An exposed β-strand edge poses a double problem for a binder: its backbone offers hydrogen bonds in a fixed geometry, while the side chains around it mix oily surface with charge. A bacterial RNA pseudouridylate synthase presented such a site to a 63-residue minibinder. All structures here were predicted, and every effect on binding was a computational judgment of the modelled interface rather than a measurement.

Target sequence: MEKMRLIFENDTFVVAIKPEGVNFHSEGEAGFVVQVSEQLGCPLFPVHRLDKMTSGLVILAKNSETAARFGKMFENREIEKYYLAISMRKPKKKMGWIKGDMASARRGDYKLLVTMNNPAITRFISCALRTHERGFLIKPHTGKTHQIRVALKSLGSPIAGDERYAQADEARKEDRGYLHAYALRFRLGEEEFCFVSPPDEGERFMSVECKSQLETWNKPWELF

Starting binder: LPPGMRLRYRVFIARRSGDIVSHASITTASRRLFERAAALARALRRRAAPDEEVGIKLRPVPA

A model of the two together, with the target as the first chain:
Amino acid sequence: MEKMRLIFENDTFVVAIKPEGVNFHSEGEAGFVVQVSEQLGCPLFPVHRLDKMTSGLVILAKNSETAARFGKMFENREIEKYYLAISMRKPKKKMGWIKGDMASARRGDYKLLVTMNNPAITRFISCALRTHERGFLIKPHTGKTHQIRVALKSLGSPIAGDERYAQADEARKEDRGYLHAYALRFRLGEEEFCFVSPPDEGERFMSVECKSQLETWNKPWELF
Amino acid sequence: LPPGMRLRYRVFIARRSGDIVSHASITTASRRLFERAAALARALRRRAAPDEEVGIKLRPVPA
Repeated sequence: MEKMRLIFENDTFVVAIKPEGVNFHSEGEAGFVVQVSEQLGCPLFPVHRLDKMTSGLVILAKNSETAARFGKMFENREIEKYYLAISMRKPKKKMGWIKGDMASARRGDYKLLVTMNNPAITRFISCALRTHERGFLIKPHTGKTHQIRVALKSLGSPIAGDERYAQADEARKEDRGYLHAYALRFRLGEEEFCFVSPPDEGERFMSVECKSQLETWNKPWELF
Repeated sequence: LPPGMRLRYRVFIARRSGDIVSHASITTASRRLFERAAALARALRRRAAPDEEVGIKLRPVPA
């Protein structure tokens, strides 16, 4: 892999962009965290993760104290996260909340339950893009495994290119999975941080229609 | 800086076409962070592709 893009670095953390299709942790080959660590010449501590098919913003701590601080912030829902997705199916509803417990299913899948003991919580808005193409701006309030992918499947709008939760033969025709970690906002001490990185690859993300919509969604924290 | 105001500095990466690749914004009451924003911009410029530019914008914002 070529060099990973950084968009922020200070003494305590970095923010880097994970490409789609790169494993977060090493699996036989060096994962995203190892690749960024080698590029910077220092150890990095993960504080959250993205799925293999998910591109976008990742926070990596430079020491264990900072990692623990971010871990507590994620646990307390003090870090705002905003994602972009594209589906080729019209959703059951155009905006709102998706809530439910999540459980393991077969073959590494996850499923959404109707129970609410410790629910995954996802908020979204959406828009039409091209014919049969729907764009989603998504604010997960929790960080459960595959949460957004399962949430959009439950709307009848599985993420385009998601071989697990969409029709596999249709998903394989896509040039990527269309889920992107778009923006992060949080406070750390007396400072407020805001990071935005529009997607930079994928025919559907790079369309005029999608780019035009992102101008409307350029400050996602103002829309929720 | 007037009382009740903060500074927002934004370090951004853009293509020469004008398309934004990314931006990082920090909002703080302290003016001391300008030098750190400049250092960040220099670090990002060293890694920038030939068709990319790195810039800084600074403006006061209400607290």

In the starting model, the binder's second strand lay along that edge, with H23, S25 and T27 pairing through their backbones with target V196, C194 and E192. Each mutant carried one or more swaps of binder residues and was compared with the current lead, initially this starting design.

In S25->V + R47->K, the original serine paired with target C194, while the helical arginine lay against target L6 and formed a salt bridge with E9. The modelled interface improved, and this mutant became the current lead. Valine kept the pairing and lysine the salt bridge, though not the L6 contact. Elsewhere, binder R15 and I20 gained contacts as V21 and L40 lost some. Valine's preference for strands may have helped, but the two swaps were not separated here.

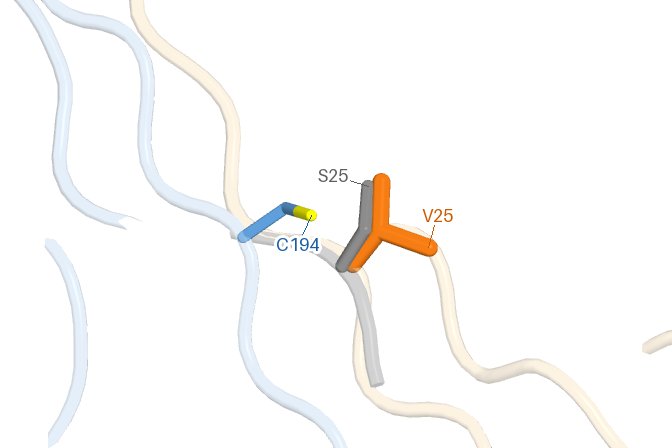
S25->V beside target C194, with the old side chain gray, the new one orange and target residues blue. Each close-up shows one of several predicted models, with close polar atoms joined by dashes; the discussion ignores those that don't recur across predictions.

H23->E replaced a histidine that both paired with the backbone of target V196 and rested against that residue. The swap was computed to be unfavorable and was dropped. Glutamate preserved the hydrogen bond but lost the packing, and binder R15 let go of target L6 and I7. The ring probably covered V196 better than a carboxylate could in this setting.

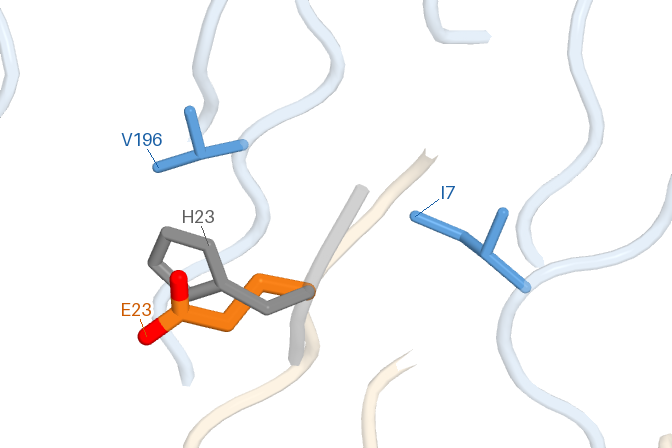
H23->E near target I7 and V196.

I20->K + E52->H altered a strand isoleucine nestled among target P198, D200 and M206, and a loop glutamate bridged to target R5. The pair was predicted to be severely damaging and was discarded. No reliable binding arrangement emerged. A charge beside proline and methionine, the loss of an ion pair, or both could have been responsible.

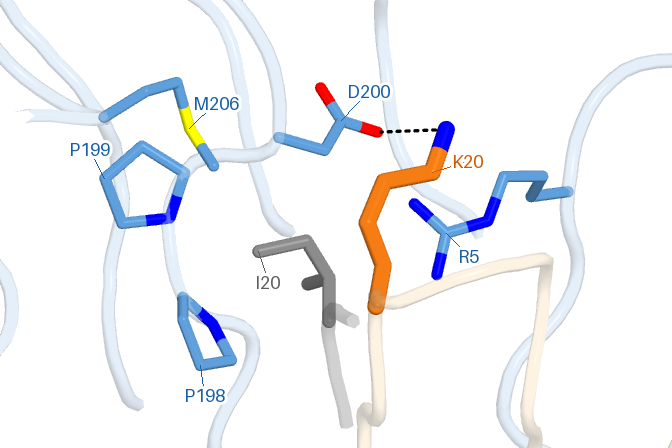
I20->K with target R5, P198, P199, D200 and M206.

On the first strand, R15->I removed an arginine that touched target L6 and I7 and hydrogen-bonded to the L6 backbone. This mutant was predicted to bind more tightly and took over as the current lead. Isoleucine retained only the I7 contact, while binder D19 gained a salt bridge with target K211. A compact hydrocarbon plausibly suited I7 without placing positive charge near target R5.

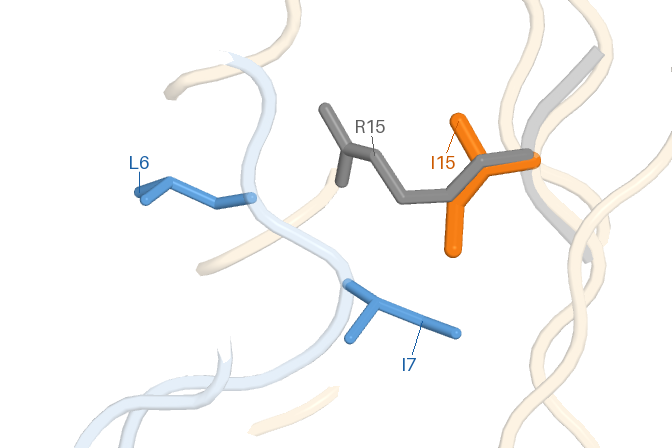
R15->I beside target L6 and I7.

S30->Y + A37->N changed a loop serine that grazed target E190 and a helical alanine that just reached target E191. The modelled interface deteriorated sharply, and neither swap was kept. The binder could no longer be placed with confidence, leaving no contacts to explain the result. Either larger side chain might have disturbed the local fold.

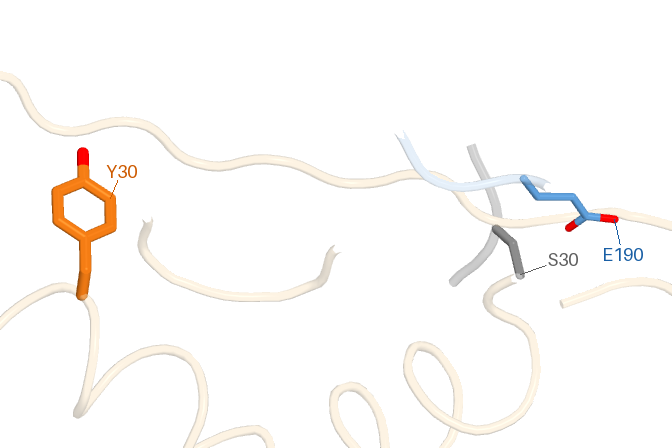
S30->Y near target E190, with the mutant laid onto the earlier design's pose.

Before D19->S + T28->F, the loop aspartate formed an ion pair with target K211, and the strand threonine touched target E191 while hydrogen-bonding to the E190 backbone. Weaker binding was predicted, so the current lead stood. Serine made a hydrogen bond to K211 in place of the salt bridge. Phenylalanine still met E191, but the bond to E190 was gone. Either polar loss could have contributed.

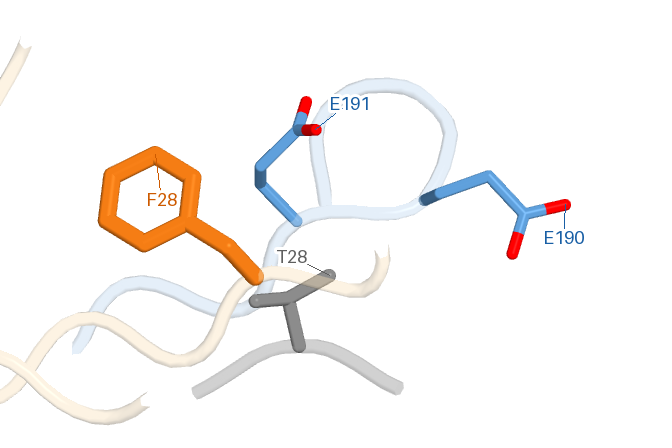
T28->F beside target E190 and E191.

S17->G removed a first-strand side chain that only brushed target R5. It was predicted to be damaging and was set aside. Glycine made no lasting contact with the target. Since the serine had offered so little directly, added flexibility in the strand was a likely cause.

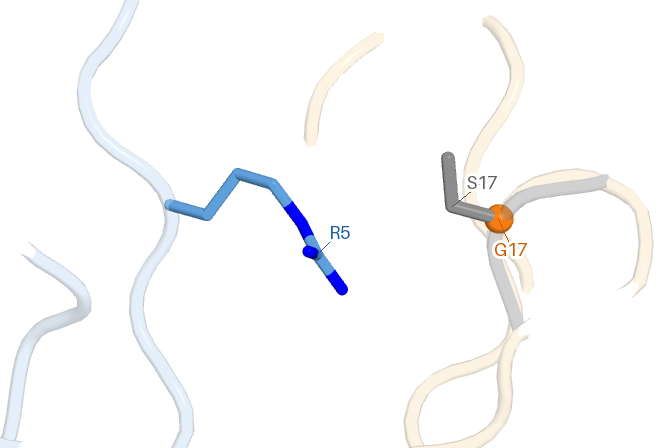
S17->G near target R5.

In the helix, L33->D replaced a leucine lying against target E190 and E191. The swap was predicted to be tolerated, with no gain, and was not adopted. Aspartate still touched E191, although its charge sat close to both glutamates. Exposure to water may have softened the repulsion.

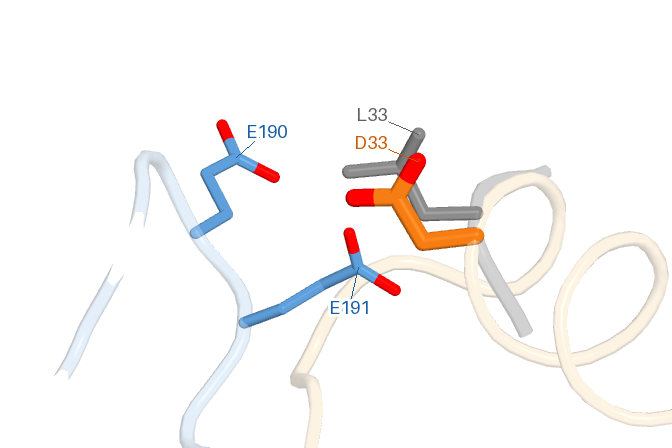
L33->D beside target E190 and E191.

A37->I enlarged the helical alanine at the fringe of target E191. The modelled interface was essentially unchanged, and alanine stayed. Isoleucine did settle against E191, but extra hydrocarbon beside a charged residue apparently offered little.

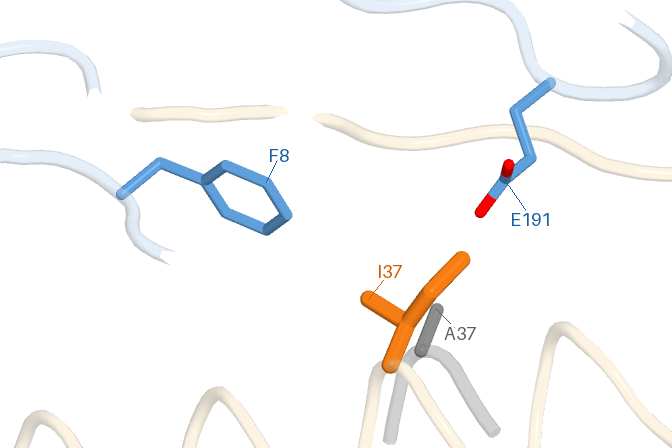
A37->I with target F8 and E191.

I13->G stripped the side chain from a first-strand position in marginal contact with target F8. This was computed to be highly unfavorable and was rejected. Glycine held no steady contact, binder S22 came off target I7, and binder K47 lost its bridge to target E9. Such scattered effects suggested that the isoleucine had supported the binder's own fold.

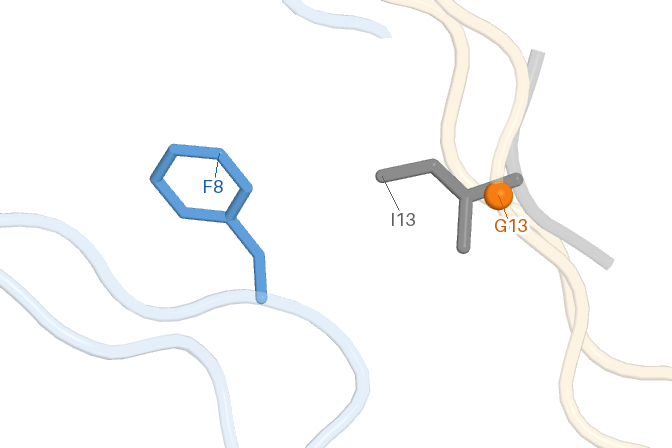
I13->G near target F8.

In the middle of the pairing strand, A24->D replaced an alanine whose methyl group sat against target F195. The mutant was predicted to bind far more weakly and went no further. It had no dependable docked structure. The likely difficulty was forcing a larger, strongly hydrated side chain against an aromatic ring.

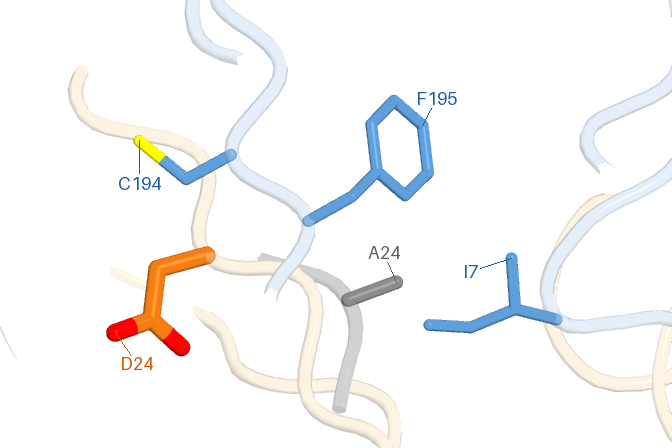
A24->D with target I7, C194 and F195, the mutant laid onto the earlier design's pose.

E52->P exchanged the loop glutamate that bridged to target R5. The modelled interface deteriorated greatly, so glutamate was retained. Proline found no stable partner, and the contacts of binder D19 with target K211 and binder S22 with target I7 disappeared, although others formed. Loss of the ion pair probably mattered, perhaps compounded by proline's restriction of the loop.

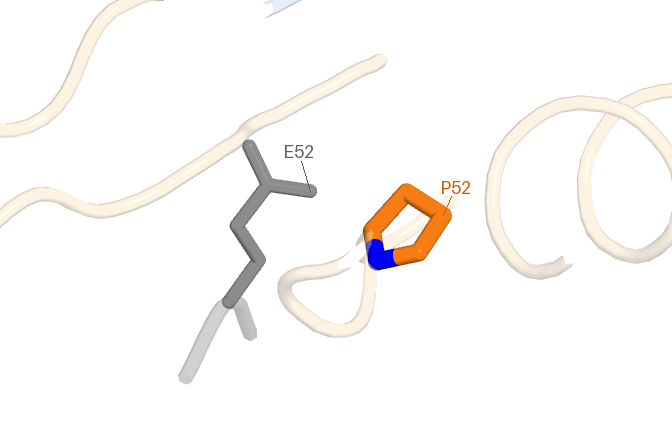
E52->P, with the old binder laid onto the new pose.

R8->Y replaced a loop arginine that lay close to the like charge of target R187. The swap was predicted to be advantageous, and the mutant became the current lead. Tyrosine made no persistent target contact, and binder H23 ceased to rest against target V196 while keeping its backbone bond. Relief of electrostatic repulsion was the simplest explanation for the gain.

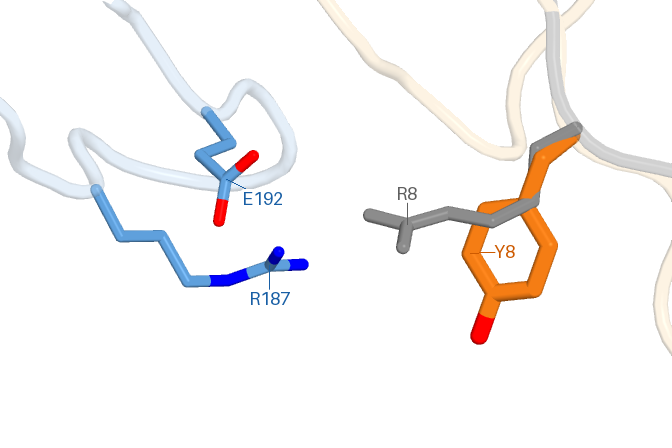
R8->Y near target R187 and E192.

H23->W + I26->D changed the histidine paired with target V196 and a strand isoleucine set against target F8, E191 and F193. Together the swaps were computed to be strongly unfavorable, and both were abandoned. The binder's position became uncertain. Aspartate would suit neither the aromatic rings nor the glutamate, although the bulky tryptophan could not be excluded as a cause.

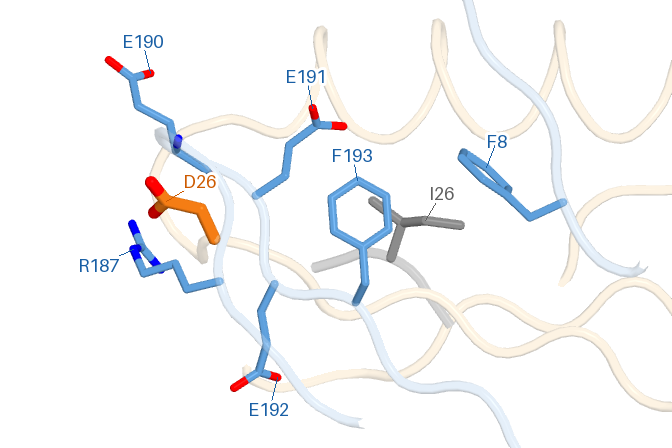
I26->D near target F8, E191 and F193, with the mutant laid onto the earlier design's pose.

K47->R restored the original helical residue where lysine by now only skimmed target E9. Much weaker binding was predicted, and lysine remained. Arginine formed a salt bridge with E9 and touched the target's L6 and L40, while binder T28 and L33 lost contacts with target E190, and the binder's own L40 left target N10. These exchanges did not readily explain so large a penalty, though arginine may have pulled the helix into a poorer position.

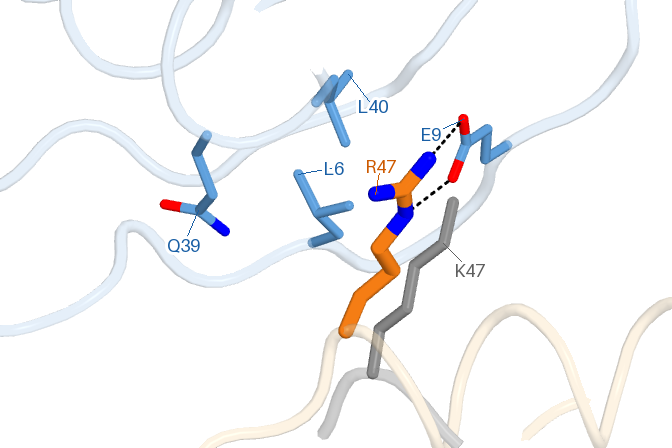
K47->R with target L6, E9, Q39 and L40, the old binder laid onto the new pose.

H23->E + L33->A altered the histidine, now holding target V196 only through the backbone, and the leucine against target E190 and E191. The combination was computed to be about neutral and was not carried forward. Glutamate maintained the pairing, alanine still reached E191, and binder S30 gained a hydrogen bond to E190. H23->E may have cost less than before because the histidine's packing was already gone, or L33->A may have compensated.

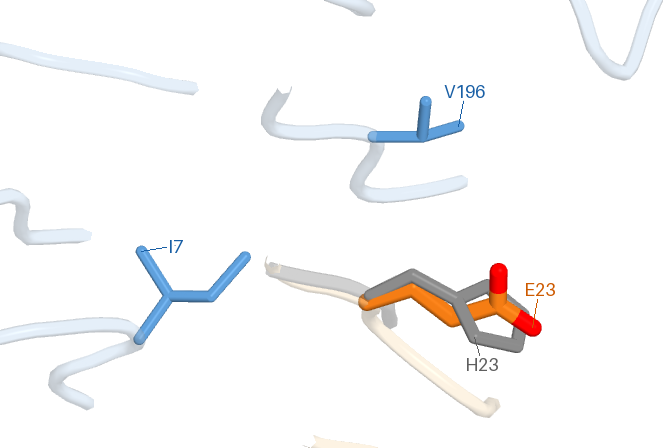
H23->E beside target I7 and V196.

In S22->D + I26->R, the strand serine had touched target I7 and hydrogen-bonded to S197, while the isoleucine had covered target F8, E191 and F193. The pair was predicted to be very damaging, leaving the current lead in place. No trustworthy complex was obtained. Both swaps brought charge onto nonpolar surface, so either could have been at fault.

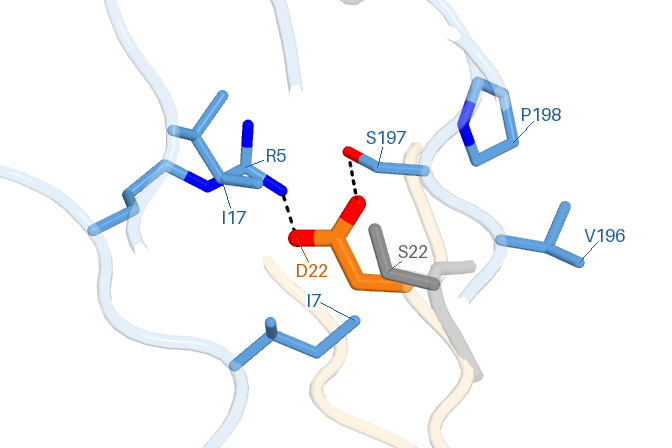
S22->D among target R5, I7, I17, V196, S197 and P198.

S22->W placed a large aromatic ring at that same serine, beside target I7 and S197. Predicted binding was about the same, and serine was kept. Tryptophan preserved those contacts, including a hydrogen bond to S197, and spread onto target R5, I17, P198 and D200. There appeared to be room for bulk, but the cost of fitting it may have offset the wider contact.

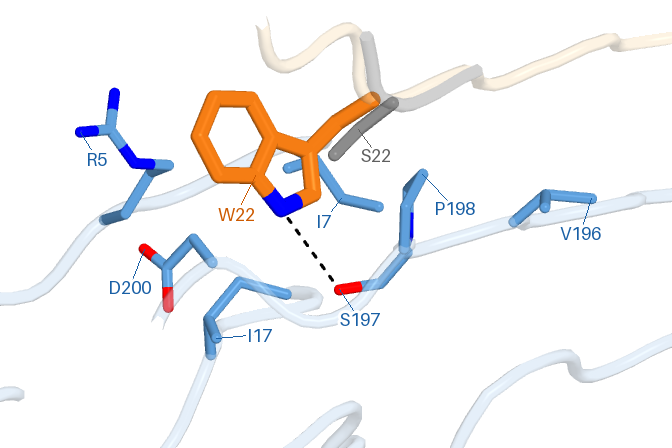
S22->W among target R5, I7, I17, V196, S197, P198 and D200.

The best design overall was therefore R8->Y + R15->I + S25->V + R47->K. Its interface was modelled with confidence and computed to be far more favorable than that of the starting binder.

Final binder: LPPGMRLYYRVFIAIRSGDIVSHAVITTASRRLFERAAALARALRRKAAPDEEVGIKLRPVPA

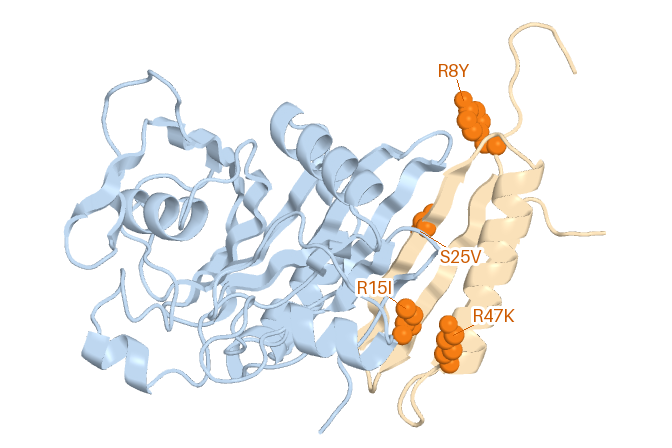
The whole final complex, with the target pale blue, the binder pale orange and the side chains that differ from the start as orange spheres.

The predictions favored a binder strand that paired with target V196, C194 and E192 through positions 23, 25 and 27. They favored nonpolar side chains around that pairing: a small A24 against target F195, I26 against target F8 and F193, I20 against target P198 and M206, and I15 against target I7. Polar groups finished the edges, with binder T28 bonding to the backbone of target E190 and binder E52 bridging to target R5. Lysine was preferred to arginine at binder position 47, whereas positions 22, 33 and 37 each accepted a change of size without benefit.

The predictions disfavored arginine at binder positions 8 and 15, near target R187 and R5, as well as glycine in the first strand and proline at 52. They also argued against aspartate at 24 and, on the weaker evidence of paired swaps, against charge at 20, 22 and 26. On this modelled surface, removing mismatched charge did more than simply adding contact.